Interviewer: An isoleucine on one helix of the target, a stress-response A/B barrel domain-containing protein, sits cupped by the side chains of a designed nanobody.

The target is: MPQNYFMVRHIVFLKYQGLLNQADQDEVVREVKSQLELLPAIIPGIDFFEVHHVLPIDGSSPDLVIVSEFADMDALKAYLFHPAHLAFVEWNKDKCPKIAAADSLI

The starting binder is: QLQLVESGGGLVQAGGSMRLSCAASGSGIALADGWHRQAPGKQRELVAAINSDATKYDDSVKGRFTISRDNTKNTVYLQMNSLKVEDTAVYYCARNVRYDGRTKTYWGQGTQVTVSS

How do they meet?

Designer: Every structure and outcome here is a computed prediction, not a measurement. Numbering runs sequentially along each chain, with no antibody scheme. That isoleucine is target I42, surrounded by binder H36, L46, A49 and K56. The binder's CDR2 loop lies along target helix residues S34 and L38, while CDR3 reaches target strand residues F48, F49, E50 and E69. Each trial edits the parent, the best design so far.

Interviewer: What do T103S and T105N do in CDR3?

Designer: They are predicted to weaken binding. The parent's T103 and T105 hydrogen-bond to the target backbone at F49 and P40, respectively. The variant has no reliable pose, so the fate of those bonds is unknown.

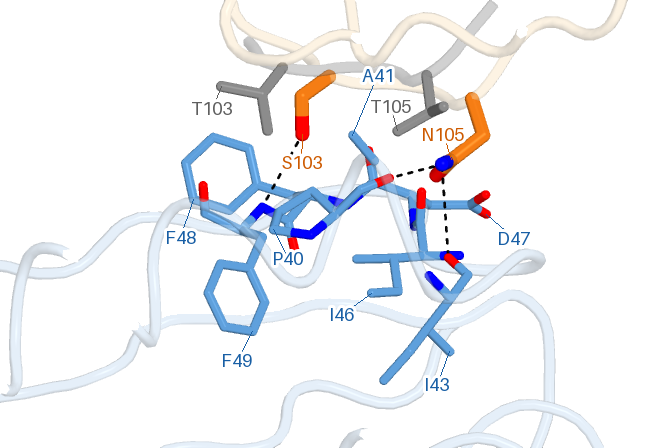
T103S and T105N near target P40 and F49, with old side chains gray, new ones orange and target residues blue. These views use one predicted model apiece and draw its polar contacts as dashes; the text follows the consensus of the predictions, so the two can differ.

Interviewer: And A54N with K56L, in CDR2?

Designer: That pair is computed to be unfavorable. A54 grazes the target helix, and K56 rests on target I42. Leucine might seem a natural partner for isoleucine, but the variant cannot be placed with confidence, and either edit could be responsible.

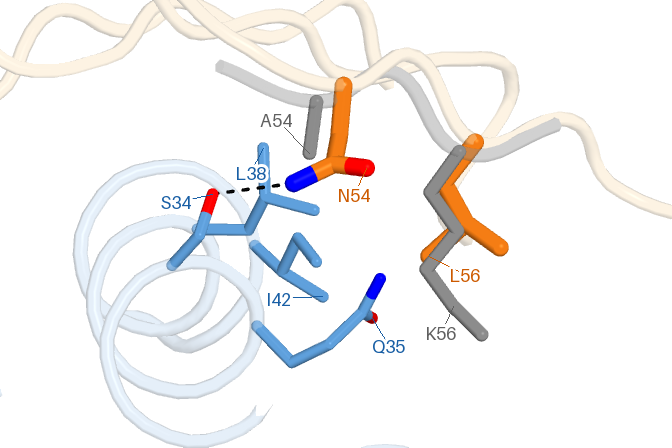
A54N and K56L beside target S34, Q35, L38 and I42.

Interviewer: What about N51Y, A94Y and R102G?

Designer: They are predicted to destabilize the complex greatly, leaving no clear pose. N51 hydrogen-bonds to target S34 and touches L38, A94 skims target A41, and R102 lies on target F48 while forming a salt bridge with E69. Tyrosines may crowd the helix, and glycine cannot supply the bridge.

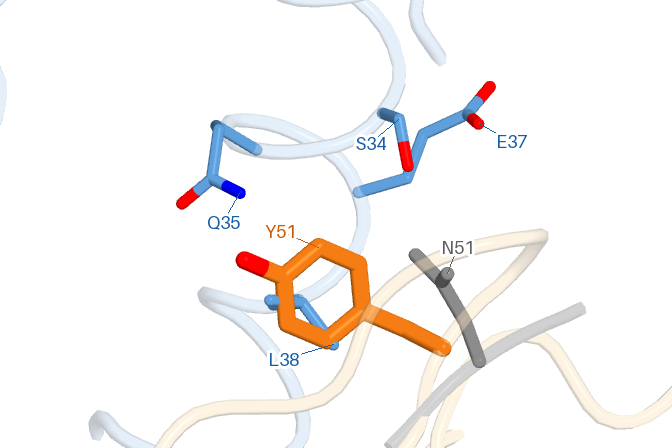
N51Y overlaid on the parent's pose, near target S34, E37 and L38.

Interviewer: N51M with N96T?

Designer: This variant is predicted to bind far worse, and its placement is uncertain. Methionine lacks the amide that N51 offers target S34, and branched threonine may fit target P40 less well than N96 does.

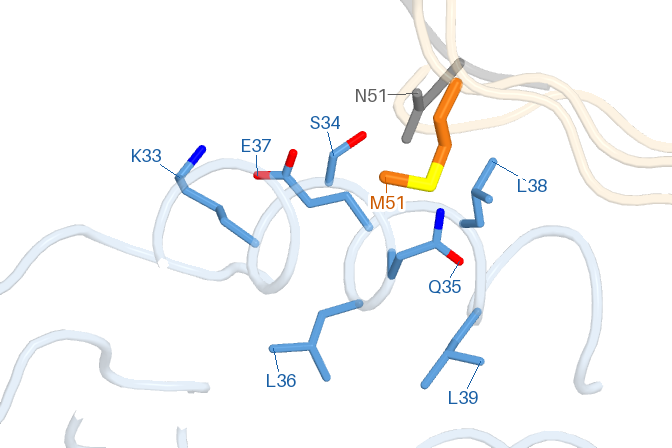
N51M overlaid on the parent's pose, along target K33 to L39.

Interviewer: How about D33G in CDR1, with T103S?

Designer: They are predicted to strengthen binding, and both carry forward. Binder position 33 still only brushes target A41, S103 keeps the bond to target F49's backbone, and binder A54 now settles against target L38. Neither edit can take sole credit, though the result casts suspicion on T105N in the first trial.

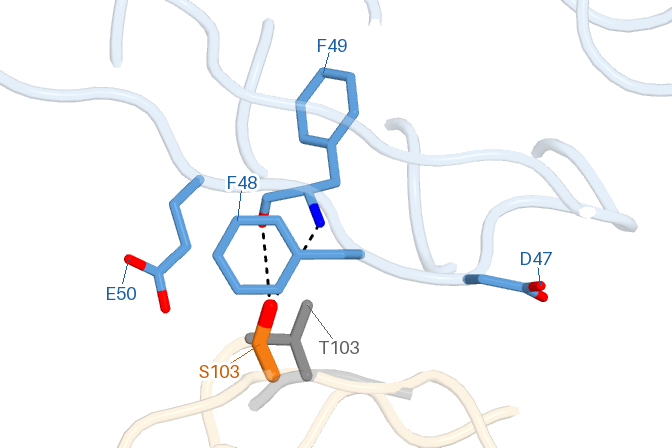
T103S beside target D47, F48, F49 and E50.

Interviewer: What follows from G33E, N51Y and R98Y?

Designer: The combination is computed to be highly unfavorable, with no dependable pose. Glutamate adds charge near target A41, while tyrosines replace both N51, which bonds to target S34's backbone, and R98, which forms a salt bridge with target E50.

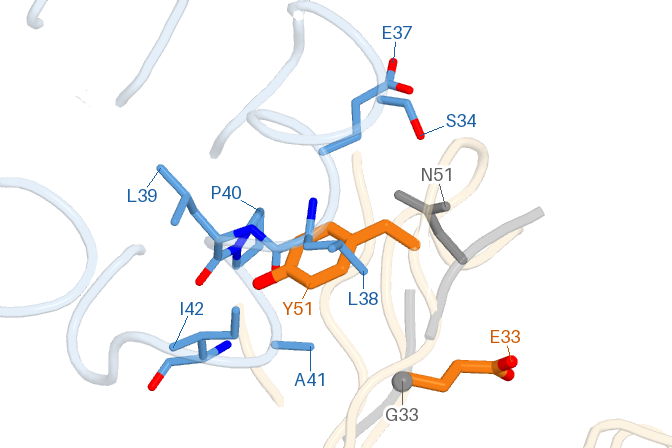
N51Y and G33E overlaid on the parent's pose, near target S34, L38 and A41.

Interviewer: And N51Q, D53M and S103R?

Designer: They are predicted to weaken binding sharply. In the parent, N51 and D53 sit against target S34, and S103 bonds to the target strand. The new arrangement is unresolved, but every replacement is longer and may not fit.

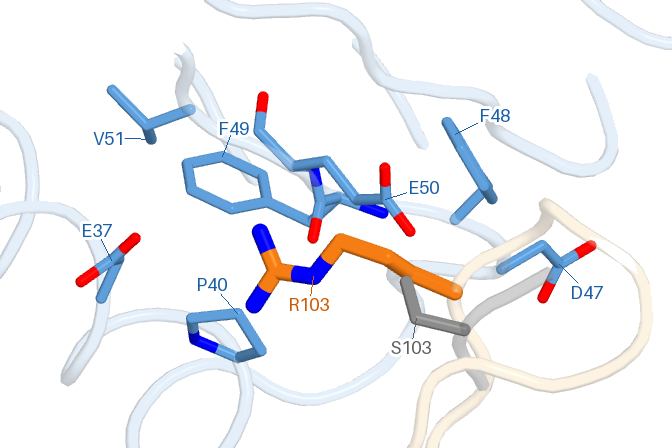
S103R overlaid on the parent's pose, near target F48, F49 and E50.

Interviewer: What of N51Y with R98H?

Designer: That is predicted to be very harmful, and no trustworthy pose emerges. A ring again replaces the small amide beside target S34. Histidine, short and mostly neutral, is probably a poor substitute for arginine opposite target E50.

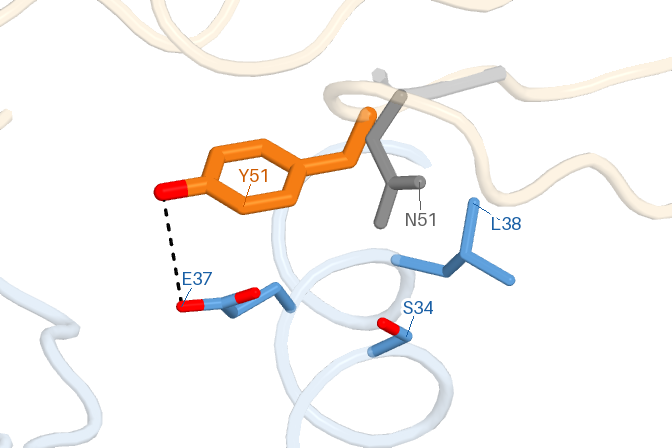
N51Y beside target S34, E37 and L38.

Interviewer: R98I, R102W and S103R, all in CDR3?

Designer: Together they are predicted to destabilize the complex severely. The arginines that pair with target E50 and E69 are both gone. A new one at 103 apparently cannot compensate, though its contacts cannot be read reliably.

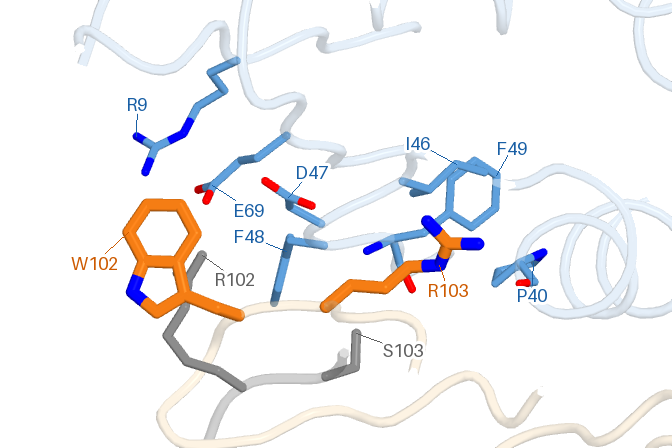
S103R and R102W overlaid on the parent's pose, near target F48, F49 and E69.

Interviewer: How do R98K, R102S and K104F fare?

Designer: The design is predicted to bind much worse, without a settled pose. Lysine keeps the charge facing target E50, but serine cannot match R102's reach across target F48 to E69. K104 only skirts target D47, so its contacts explain little.

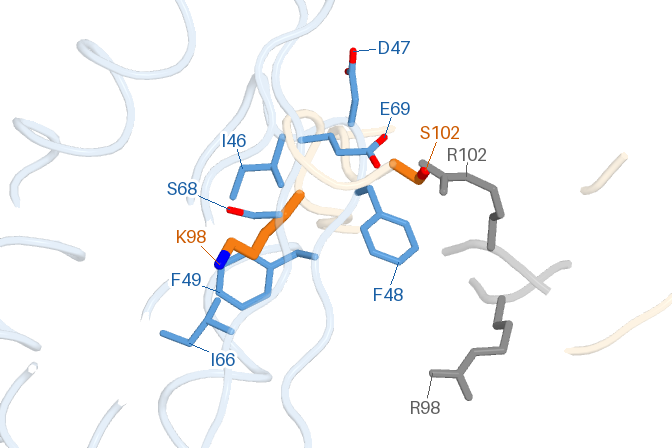
R102S and R98K overlaid on the parent's pose, near target F48 and E69.

Interviewer: And S103Y with K104H?

Designer: These are computed to be strongly unfavorable, even with both arginines intact. The pose is uncertain, but tyrosine may be too bulky where serine approaches target F49's backbone. Histidine near target D47 could also contribute.

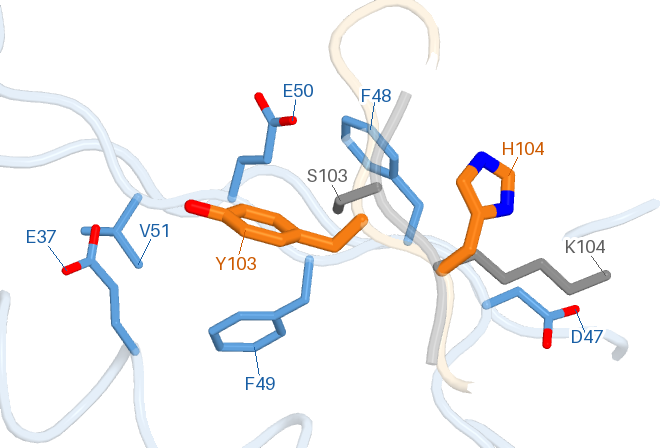
S103Y and K104H overlaid on the parent's pose, along target D47 to V51.

Interviewer: What happens with D53G and S103T?

Designer: They are predicted to weaken binding. Glycine gives up most of D53's contact with target S34, although binder A54 now meets that residue. T103 bonds to target E50 instead of F49's backbone. Either shift could account for the loss.

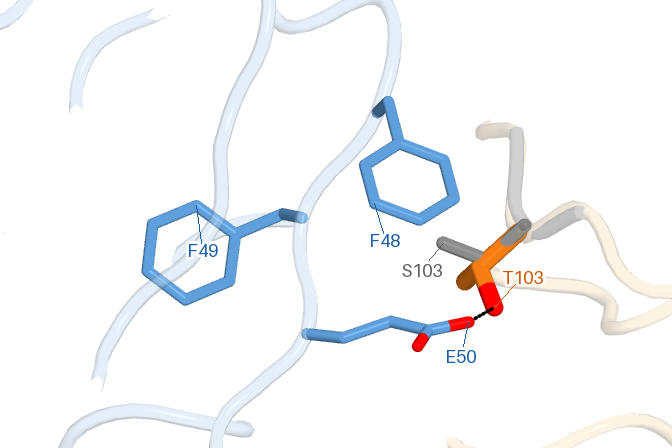
S103T beside target F48, F49 and E50.

Interviewer: What about G28S, N51S and Y99E?

Designer: They are predicted to stabilize the complex, giving a new parent. S51 keeps the bond to target S34's backbone and the contact with L38, and adds contact with target E37. Binder A54 gains target S34, while binder K56 leaves target I42. The smaller serine may let CDR2 sit closer. Binder positions 28 and 99 have no lasting target contact, but could matter indirectly.

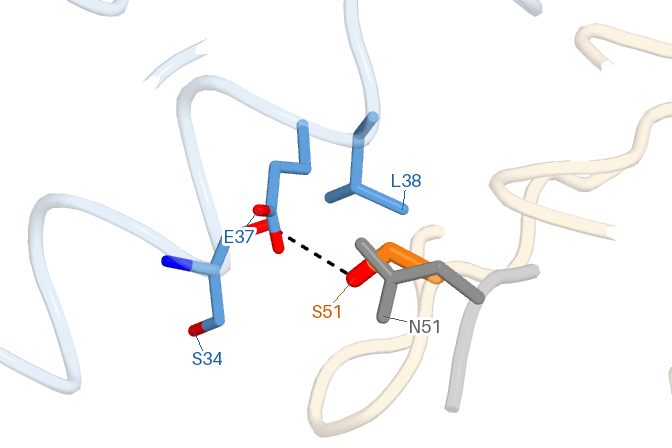
N51S beside target S34, E37 and L38.

Interviewer: And A30I in CDR1, with V97D in CDR3?

Designer: The pair is predicted to be helpful and joins the parent. Neither position steadily touches the target, before or after. However, binder N96 gains a bond to target F49's backbone, and binder T105 shifts from target P40's backbone to I46's, also nestling against I46. The edits may reshape CDR3 indirectly.

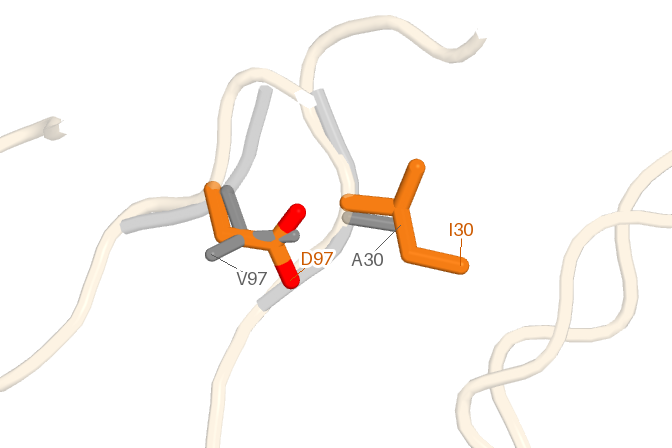
A30I and V97D, with no target residue near enough to draw.

Interviewer: N96D, R98S and S103I?

Designer: They are predicted to be very harmful, with no credible pose. In this parent, N96 and S103 both bond to target F49's backbone, and S103 and R98 both engage target E50. The edits remove a hydroxyl and make the loop more negative, which probably clashes with that glutamate.

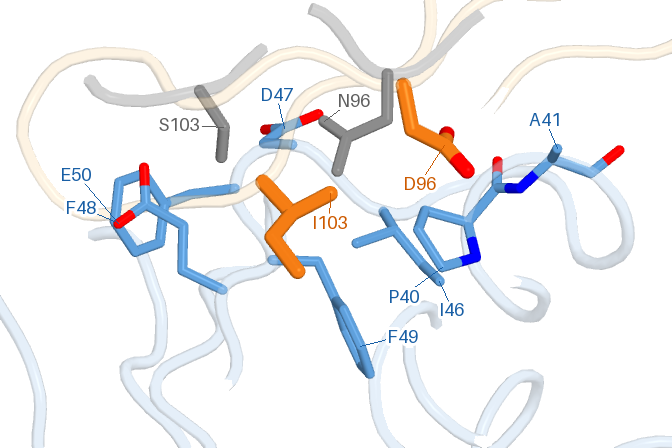
S103I and N96D overlaid on the parent's pose, near target P40, F49 and E50.

Interviewer: How about S51D, S52G and R98L?

Designer: This variant is predicted to bind far worse and cannot be placed reliably. S51 touches target E37 and S52 hydrogen-bonds to it, so aspartate may be repelled just where glycine removes a hydroxyl. Leucine also forfeits the salt bridge to target E50.

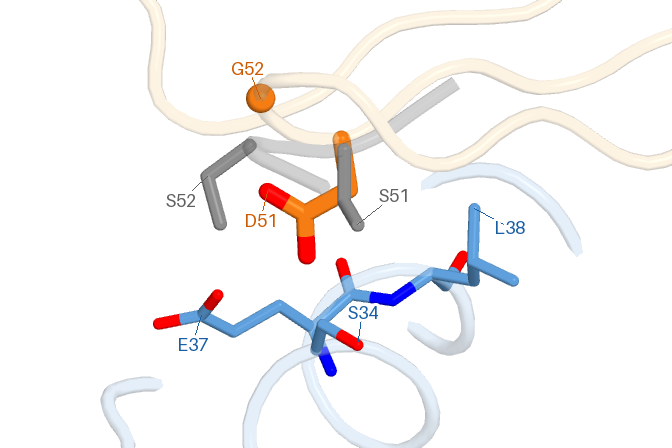
S51D and S52G overlaid on the parent's pose, near target S34, E37 and L38.

Interviewer: What do S51N and S103N do?

Designer: They are computed to be unfavorable. Both asparagines keep bonds to the target backbone, but binder 51 and 52 lose target E37, A54 loosens from the target helix, and 103 loses a bond to target E50. New bonds from binder D53 to target S34 and binder T105 to target D47 apparently fall short.

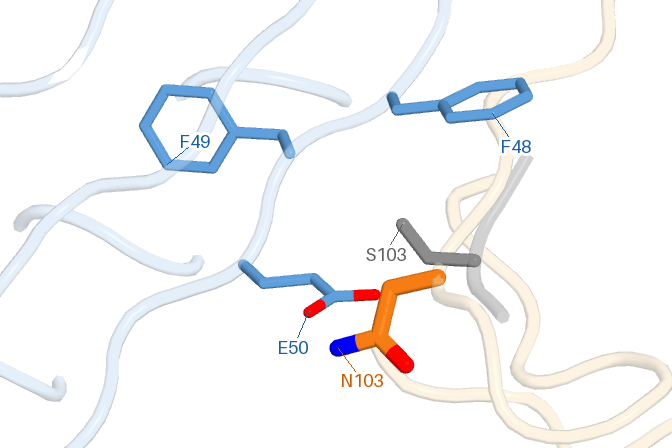
S103N beside target F48, F49 and E50.

Interviewer: And T55F, R102T and T105S?

Designer: They are predicted to destabilize the complex. F55, like T55, hardly reaches target L38. S105 bonds to the backbone of target P40 and I46 but no longer leans on I46. T102 loses the bridge to target E69 and most contact with F48, plausibly the main cost despite easing a like-charge encounter with target R9.

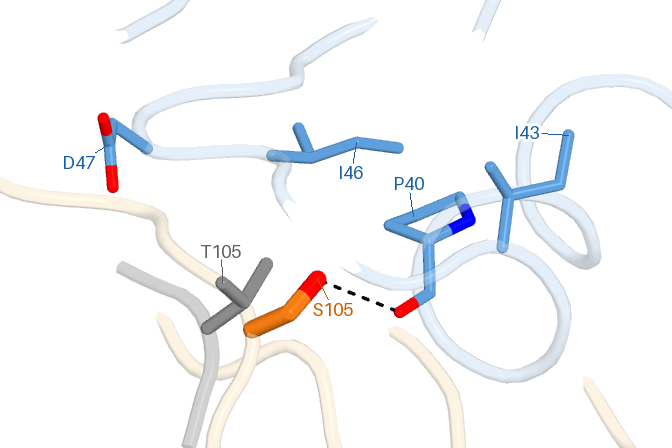
T105S beside target P40, I43, I46 and D47.

Interviewer: What about D53N with A54H?

Designer: That pair is predicted to weaken binding. Binder position 53 stays marginal, while H54 trades alanine's contact with target L38 for contacts with target E31 and Q35 and a hydrogen bond to S34. These contacts do not clearly explain the outcome.

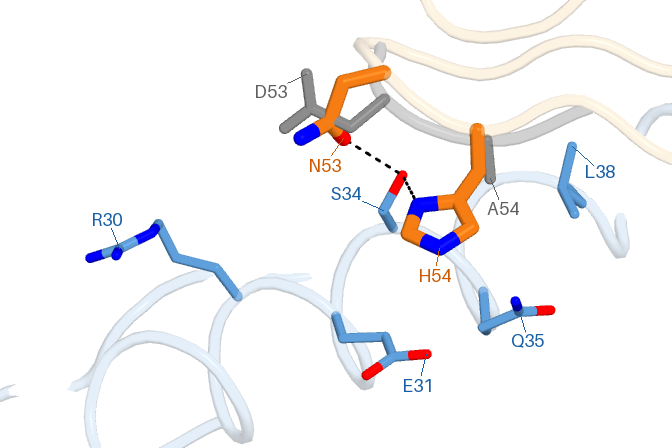
A54H and D53N near target E31, S34, Q35 and L38.

Interviewer: Which design is best overall?

Designer: The one carrying G28S, A30I, D33G, N51S, V97D, Y99E and T103S, which is predicted to bind far better than the start, with a confidently modelled interface.

Its sequence is: QLQLVESGGGLVQAGGSMRLSCAASGSSIILAGGWHRQAPGKQRELVAAISSDATKYDDSVKGRFTISRDNTKNTVYLQMNSLKVEDTAVYYCARNDREDGRSKTYWGQGTQVTVSS

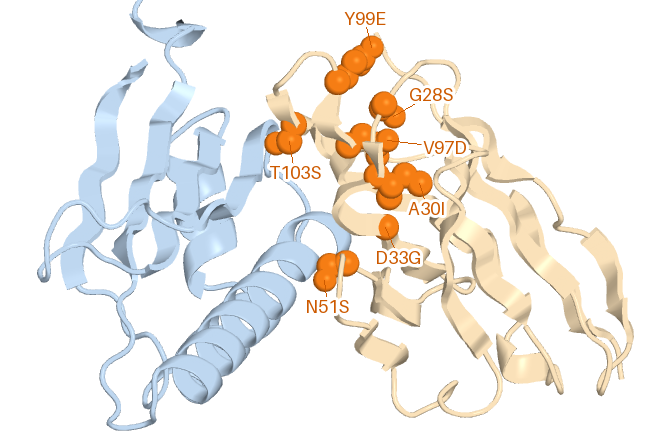
The whole final complex, target pale blue and binder pale orange, with side chains that differ from the start as orange spheres.

Interviewer: So what does this target want from a binder?

Designer: Along the target helix at S34, E37 and L38, the predictions favor small side chains: binder S51, S52 and A54. At the strands, they favor binder R98 and R102 opposite target E50 and E69, with compact hydrogen-bonding residues, N96, S103 and T105, meeting the target backbone at F49 and nearby I46. Binder H36, L46 and A49 cover target I42, and binder W107 rests on target P44, though no trial tests them.

The predictions disfavor bulk or negative charge at binder 51, large side chains at 103, and replacing either arginine. Since every trial combines edits, these preferences are inferences, but they point to small residues where the target's backbone is close and long, positive ones where its strand glutamates lie within reach.